# Designing a nanobody against an XRE family regulator

How can a nanobody grip a surface where small hydrophobic side chains and exposed backbone lie among acidic residues? That is the problem posed by this site on an XRE family transcriptional regulator from Alphaproteobacteria.

Target sequence: MNFEQKEALARTRKSDPEAIRARLKAARVVVGLGQKEFAEAVQVKQTTYNSQEIKGRPSLEVIRYLHTNHRIDANFILFGDFVQLPGDIQTALFEALSSHD

Starting nanobody: QVQLQESGGGLVQAGGSLRLSCAASGRTFRIYSMGWFRQAPGTEREFVAAISWISRPPYYADSVKGRFTISIDKAKNTVYLQMNSLKPEDTAVYYCAAPALVSSSRIRYYWGQGTQVTVSS

Modelled complex:
């Protein structure tokens, strides 16, 4: 996957709710937790987290948790930048973003 | 398409230890994490612990923190649960679980058959 393909898949520099939702879902997939367990790990109510994910409006708690515990930073979640990510994390995130039915 | 097999359950006295194992087979390339849930009679299945194959660290339910340790052997597609300082309330059937990506951002859980853990006083 070349750089331009990665930018298209991560929707780099796009911060609309749909773009943020896609990256947030991919991040949770890489963390390997369902919505309930992820919400528990972040210490927010499941319904609150589900709303944040659907609306593409992650709270600071969610963003901090992903950065601190899983090395997935705010620049990826909010803006789709990826070159700063560790190589193993970047590979897993692009695999999750590129998944098909 | 993913099969999970638990082992290591049994009867142990309170304060004792057990180590559970769960081996994954089949189409394992789409597994991002593995973990454990448990269910006592008349209750809902509850989360115990999980570990990501990629992003670590592991995550634990509050009721088991400091007593249980989850670990993985990626080469064997196997997750382990070391359970120390066991209490009677830890008595349950323990299920291995693997969330797997089945479509764009959609996760399905695959489950093992379960292994009984009984902690006597």
């Amino acid at each position: 996957m070349n750089f331009e393909q990665k930018e298209a898949l991560a929707r780099t520099r796009k911060s609309d709710p749909e773009a943020i939702r896609a990256r947030l879902k991919a991040a949770r997939v890489v963390v390997g937790l369902g919505q309930k367990e992820f919400a528990e790990a972040v210490q927010v109510k499941q319904t609150t987290y589900n709303s944040q994910e659907i609306k593409g409006r992650p709270s600071l708690e969610v963003i901090r948790y992903l950065h601190t515990n899983h090395r997935i930073d705010a620049n990826f979640i909010l803006f789709g930048d990826f070159v700063q990510l560790p190589g193993d994390i970047q590979t897993a995130l692009f695999e999750a973003l590129s998944s098909h039915d | 398409q993913v099969q999970l097999q638990e082992s290591g359950g049994g009867l142990v006295q309170a304060g004792g230890s057990l180590r559970l194992s769960c081996a994954a087979s089949g189409r394992t390339f789409r597994i991002y994490s593995m973990g454990w849930f448990r269910q006592a009679p008349g209750t809902e299945r509850e989360f115990v612990a999980a570990i990501s194959w990629i992003s670590r660290p592991p995550y634990y339910a509050d009721s088991v923190k400091g007593r249980f340790t989850i670990s993985i052997d990626k080469a064997k597609n196997t997750v382990y649960l070391q359970m120390n300082s066991l209490k009677p309330e830890d008595t349950a059937v323990y299920y291995c679980a693997a969330p797997a990506l089945v479509s764009s951002s959609r996760i399905r859980y695959y489950w093992g058959q379960g292994t009984q853990v009984t902690v006597s006083s």

All structures and outcomes here are computed, and none comes from an experiment. Numbering runs sequentially along each chain and follows no antibody scheme. Each step mutates the incumbent, the best binder so far.

## Step 1: Ser33→Asn

Ser33, in the binder's CDR1, hydrogen-bonds to the backbone of target Gly32. Can an amide do the same job?

Result: Computed binding goes down. No reliable placement emerges, perhaps because asparagine needs more room against the target backbone.

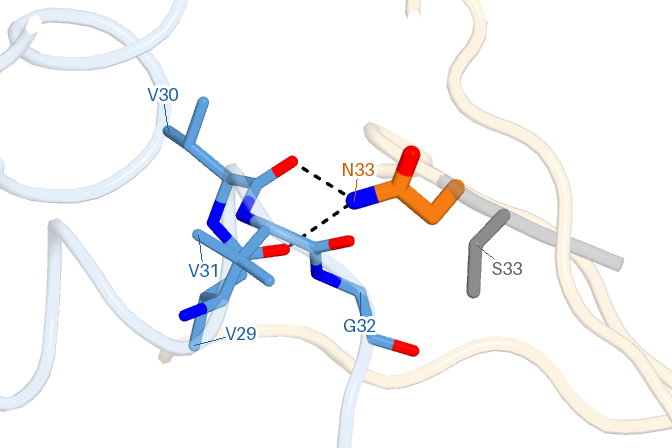
Ser33→Asn beside target Val29 to Gly32, with the old side chain gray, the new one orange and target residues blue. Throughout, dashed lines are the polar contacts of just the one model drawn; only those that persist from model to model count as bonds in the text.

## Step 2: Ser103→His

Ser103, in CDR3, only grazes target Ser99. What does a larger ring do here?

Result: Computed binding is about level, and the incumbent stays. Histidine brushes target Asp101, while binder Arg56 approaches the like-charged target Arg71. The position seems peripheral.

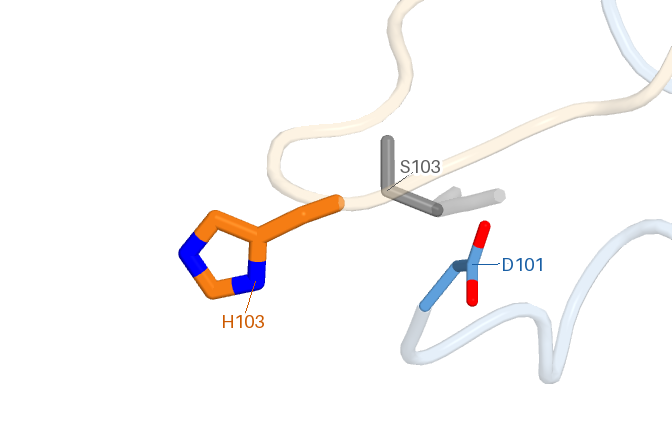
Ser103→His near target Asp101, with the old binder laid onto the new pose.

## Step 3: Ser33→Gly + Ser52→Asp

Ser33 and CDR2's Ser52 hydrogen-bond to the backbone of target Gly32 and Val30, respectively. What follows from replacing both?

Result: The modelled interface deteriorates, and the pose is uncertain. Glycine has no hydroxyl and aspartate may repel backbone carbonyls, but either mutation could be responsible.

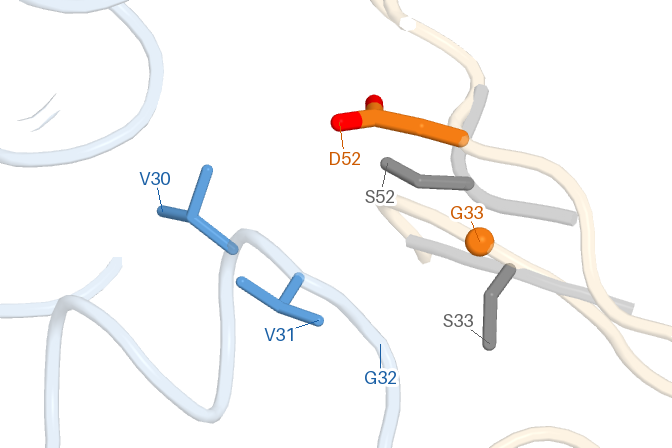
Ser33→Gly + Ser52→Asp near target Val30, Val31 and Gly32.

## Step 4: Tyr32→Phe

Tyr32, in CDR1, rests against target Val29. Does its hydroxyl matter?

Result: The mutant scores above the start and becomes the incumbent. Phe32 lies against target Ala92, Glu95 and Ala96. Without a hydroxyl to keep solvated, the ring probably settles more easily on this helix.

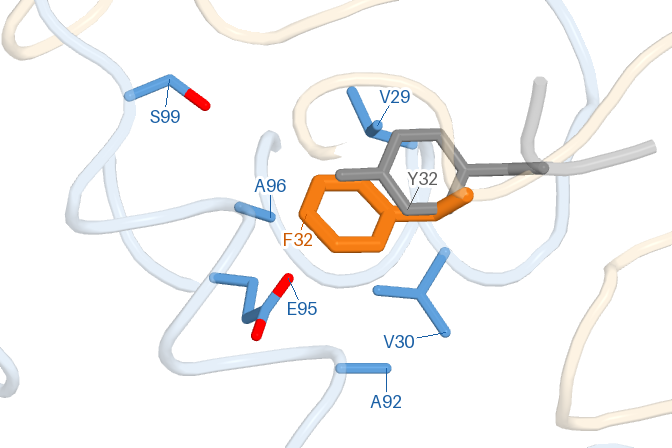
Tyr32→Phe among target Val29, Ala92, Glu95 and Ala96.

## Step 5: Phe32→Tyr + Tyr109→Glu

Phe32 contacts target Ala92, Glu95 and Ala96, and CDR3's Tyr109 hydrogen-bonds to the backbone of target Gly34. How does restoring tyrosine at 32 combine with an acid at 109?

Result: The modelled interaction gets weaker, with no dependable pose. The reversal undoes step 4, and glutamate may also be unwelcome near target Glu37, though its effect is not isolated.

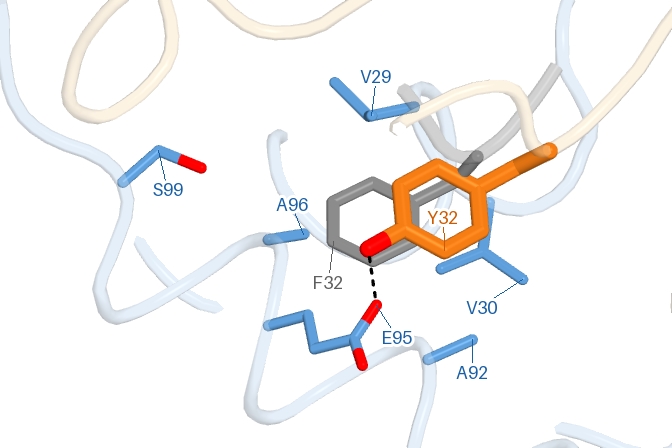
Phe32→Tyr among target Val29, Ala92, Glu95 and Ala96.

## Step 6: Ser33→Gly + Ile54→Met

In this incumbent, Ser33 bonds to the backbone of target Val29, while CDR2's Ile54 sits against target Asp88, Ile89 and Ala92. What do glycine and a longer hydrophobe bring?

Result: Computed binding goes down sharply, leaving the placement unresolved. Losing the hydroxyl or isoleucine's branched shape could each explain it.

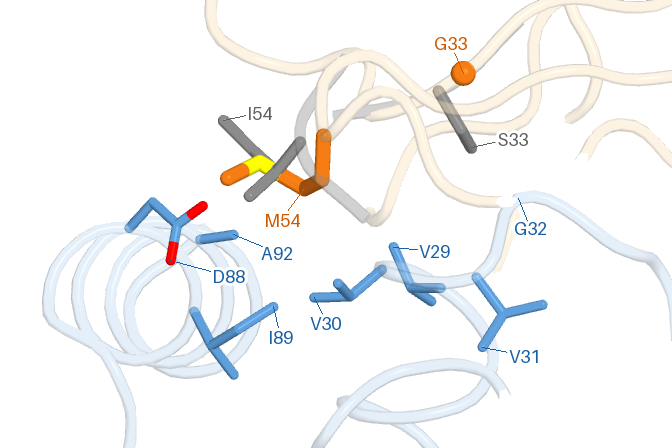
Ser33→Gly + Ile54→Met with target Val29 to Gly32, Asp88, Ile89 and Ala92.

## Step 7: Ser52→Tyr

Ser52 bonds to the backbone of target Val30 and touches Val31. Can the hydroxyl be carried on a ring?

Result: This design scores far below the incumbent and has no trustworthy pose. Tyrosine is probably too bulky for such a close approach.

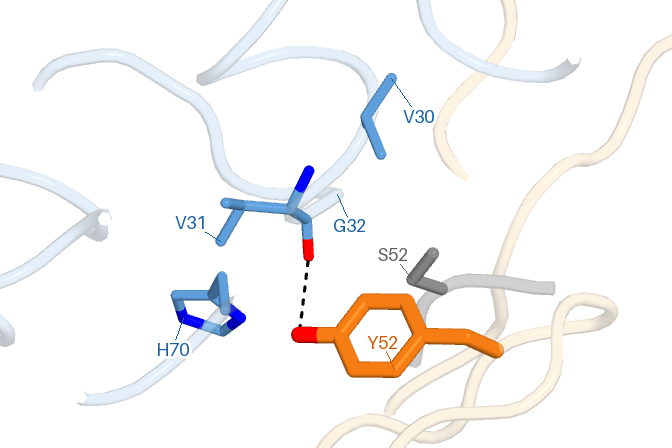
Ser52→Tyr near target Val30, Val31, Gly32 and His70.

## Step 8: Ser33→Arg

Ser33 still bonds to the backbone of target Val29. Can a long, charged donor take over?

Result: The modelled interface deteriorates badly, and no clear binding mode appears. With asparagine also losing, space here looks tight.

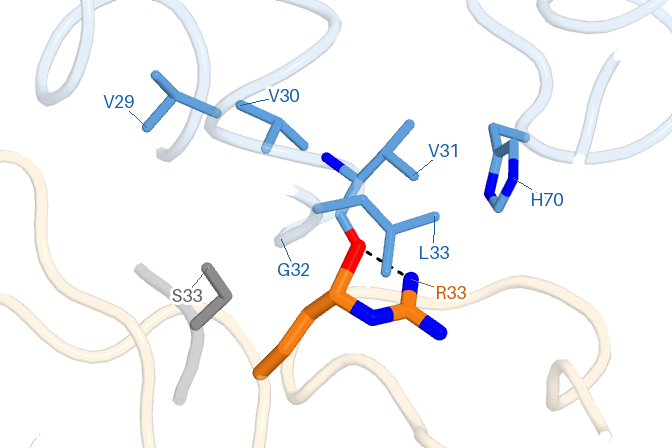
Ser33→Arg near target Val29 to Leu33 and His70.

## Step 9: Ser52→Asn

Ser52 meets the backbone of target Val30 and lies beside Val31. How does an amide compare?

Result: Computed binding goes up, and Asn52 is carried forward. It keeps both contacts, and binder Ser33 regains its bond to target Gly32, although binder Arg30 and Val102 lose target His100 and Asp101, respectively. A compact, neutral amide may match this backbone better.

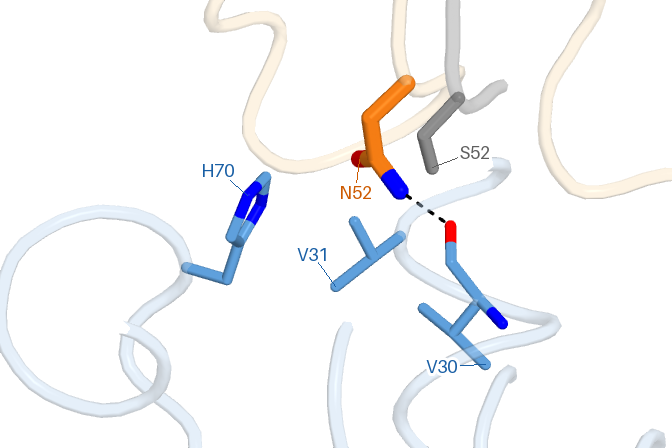
Ser52→Asn beside target Val30, Val31 and His70.

## Step 10: Asn52→Thr + Leu101→Tyr

Asn52 bonds to the backbone of target Val30, and CDR3's Leu101 nestles against target Ala26, Val29 and Ala96. What happens with a branched residue and an aromatic one?

Result: The modelled interaction gets much weaker, and the pose is in doubt. Threonine may miss the bond, or tyrosine may crowd leucine's niche.

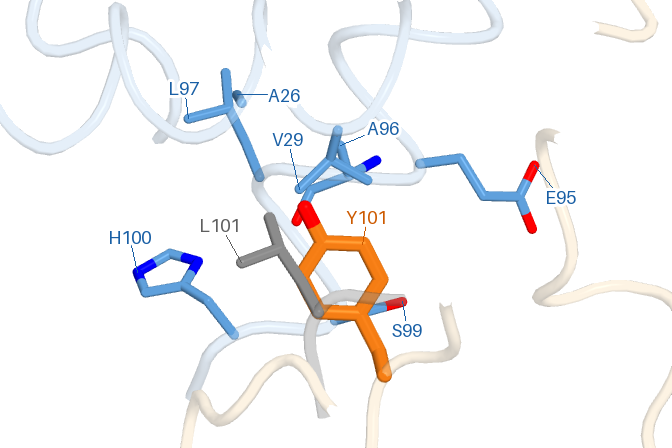
Leu101→Tyr among target Ala26, Val29, Ala96 and their neighbors.

## Step 11: Pro57→Val

Pro57, in CDR2, leans on target Asn69 and His70. What if its ring gives way to valine?

Result: The modelled interface improves greatly, making this the incumbent. Val57 keeps the same partners, but the pose shifts. Binder Arg30 now lies along target Ala92 and forms a salt bridge with Glu95, while binder Phe32 leaves both and Leu101 leaves target Ala26. Removing proline's backbone constraint may allow this reseating.

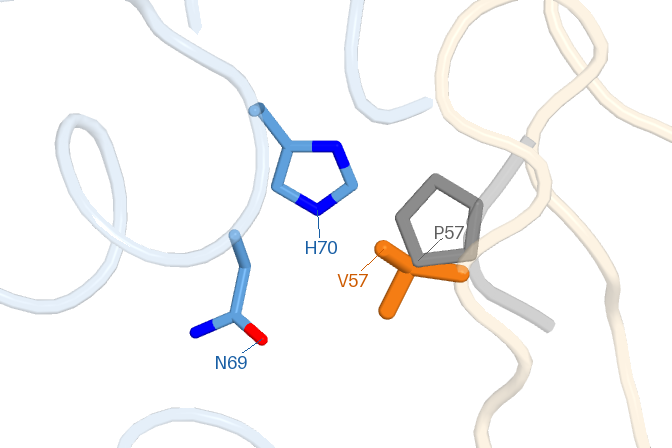
Pro57→Val beside target Asn69 and His70.

## Step 12: Ser105→Gly + Tyr109→Arg

In CDR3, Ser105 shares a backbone-to-backbone hydrogen bond with target His100, and Tyr109 now only skims target Gly32, Leu33 and Gly34. How do added flexibility and positive charge fare?

Result: The pair scores above the incumbent, and both mutations are kept. Gly105 retains the bond, which needs no side chain, and Arg109 lightly touches target Gly34 and Glu37. An easier loop turn or attraction to the acid might help, but neither is tested alone.

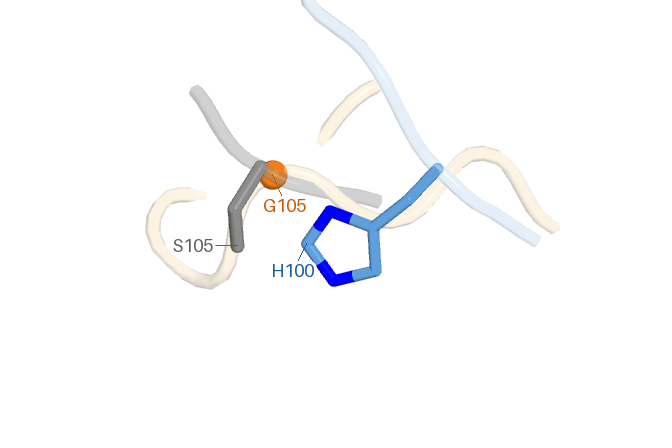
Ser105→Gly beside target His100.

## Step 13: Phe32→His

Phe32 now covers target Val29 and Val30. Can a polar ring serve?

Result: Computed binding goes down steeply. His32 touches target Ala92 and hydrogen-bonds to Glu95, while binder Arg30 loses both, salt bridge included. Binder Tyr59 and Leu101 gain contacts, apparently too little to offset that loss and the uncovered valines.

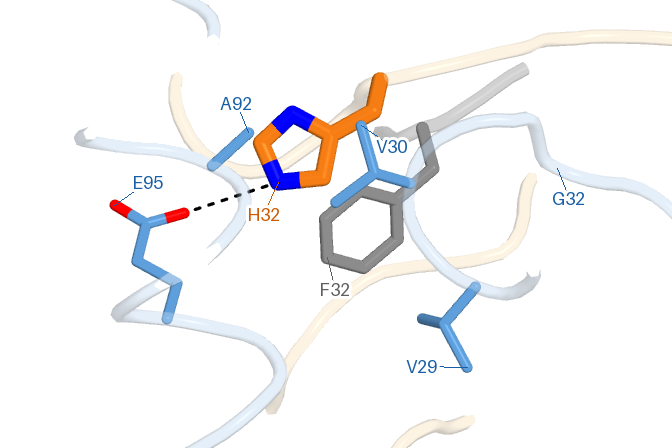
Phe32→His among target Val29, Val30, Ala92 and Glu95.

## Step 14: Tyr59→Arg

Tyr59, in CDR2, lies over target Glu40 and Ala41 and hydrogen-bonds to Glu40. What does a positive charge do opposite this acid?

Result: The modelled interaction gets far weaker, even though Arg59 touches both residues and forms a salt bridge with Glu40. An exposed ion pair may be worth less than a rigid ring's packing.

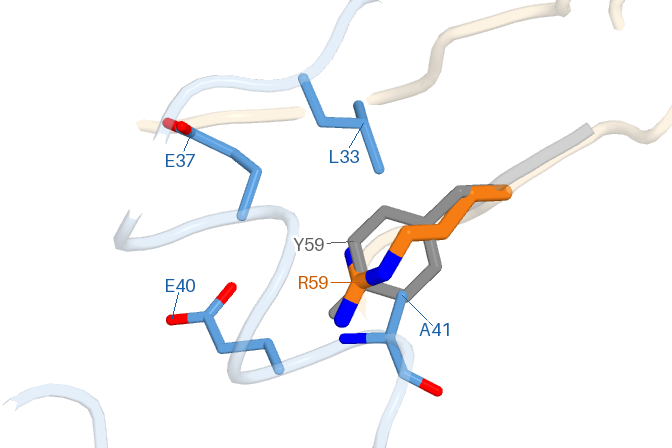
Tyr59→Arg near target Leu33, Glu37, Glu40 and Ala41.

## Step 15: Ser55→Arg

Ser55, in CDR2, hydrogen-bonds to target His70. What changes with arginine's longer reach?

Result: Computed binding holds roughly steady, so Ser55 stays. Arg55 touches target Ile89 and pairs with Asp88, but also nears target Arg71. Binder Asn52 trades its bond to target Val30 for one to His70, and other contacts reshuffle. Gains and losses seem to cancel.

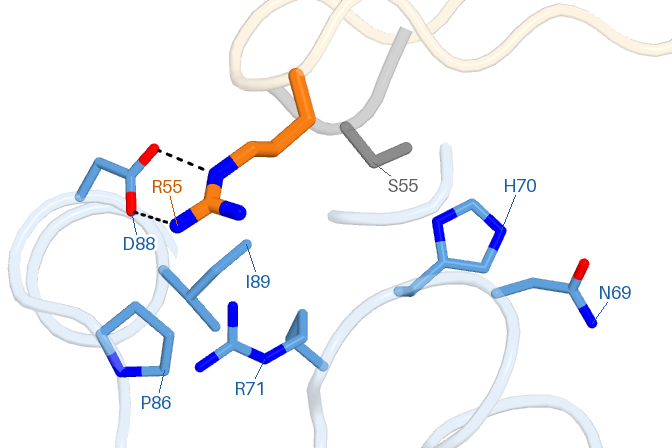
Ser55→Arg among target His70, Arg71, Asp88 and Ile89.

## Step 16: Phe32→Leu

Phe32 spans target Val29 and Val30. Is a non-aromatic hydrophobe equivalent?

Result: Leucine scores far below phenylalanine and reaches only Val29. Together with tyrosine and histidine, this suggests that the position needs both breadth and a nonpolar character.

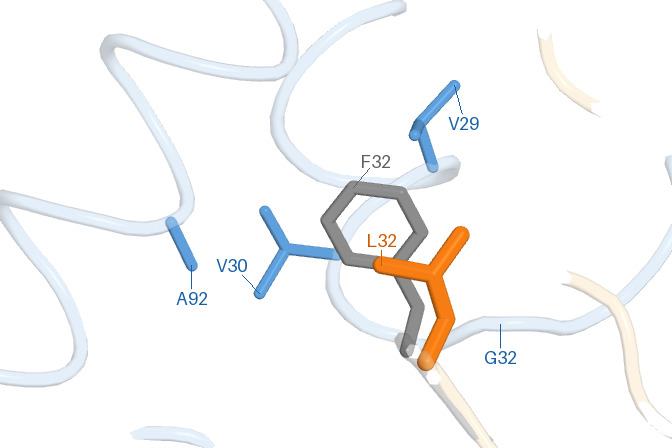
Phe32→Leu near target Val29, Val30, Gly32 and Ala92.

## Step 17: Val57→Thr + Leu101→Arg

Val57 contacts target Asn69 and His70, and Leu101 now rests on target Glu95. What comes of making both polar?

Result: The modelled interface deteriorates severely. Thr57 keeps its partners and adds a bond to the Asn69 backbone, while Arg101 moves to target Ser99. The pose shifts, separating binder Ser33 from target Gly32 and binder Arg30 from target Ala92. Those losses may outweigh the new bond, but neither mutation can be singled out.

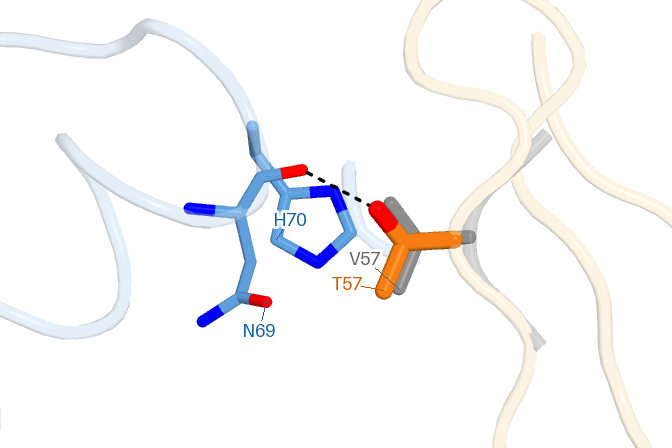
Val57→Thr beside target Asn69 and His70.

## The resulting design

The best design is that of step 12, carrying Tyr32→Phe + Ser52→Asn + Pro57→Val + Ser105→Gly + Tyr109→Arg. It scores far above the start, and its interface is predicted with confidence.

Final nanobody: QVQLQESGGGLVQAGGSLRLSCAASGRTFRIFSMGWFRQAPGTEREFVAAINWISRVPYYADSVKGRFTISIDKAKNTVYLQMNSLKPEDTAVYYCAAPALVSSGRIRRYWGQGTQVTVSS

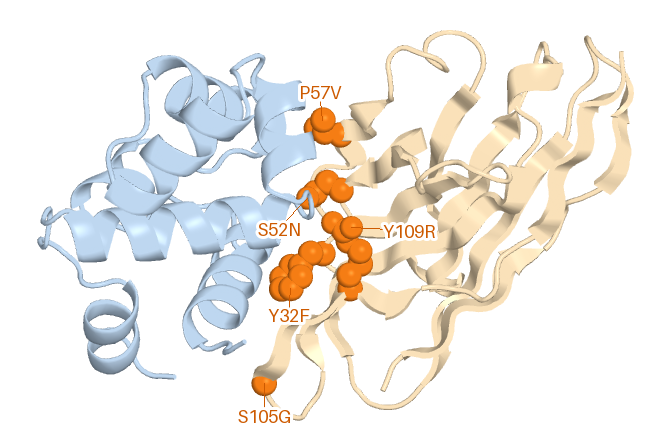
The whole final complex, with the target pale blue, the binder pale orange and side chains that differ from the start as orange spheres.

## What this target wants from a binder

The predictions favor a broad, nonpolar ring at binder position 32, over target Val29 and Val30. Beside it, they favor compact, neutral hydrogen-bonding residues: Ser33 for the backbone of target Gly32, and Asn52 for that of target Val30 and Val31. Valine is preferred to proline at binder 57, against target Asn69 and His70, and tyrosine to arginine at 59, over target Glu40 and Ala41.

The final model also places binder Arg30 in a salt bridge with target Glu95, binder Ile54 against target Asp88 and Ile89, and binder Leu101 against target Glu95. CDR3 holds target His100 through its backbone, with Gly105 and Arg109 favored as a pair. Binder positions 55 and 103 tolerate the substitutions tried.

The predictions argue against enlarging Ser33, placing a bulky ring at 52, or making 32 smaller or more polar. They also caution against adding a salt bridge or hydrogen bond at the expense of existing packing, since a new polar contact can come with weaker computed binding.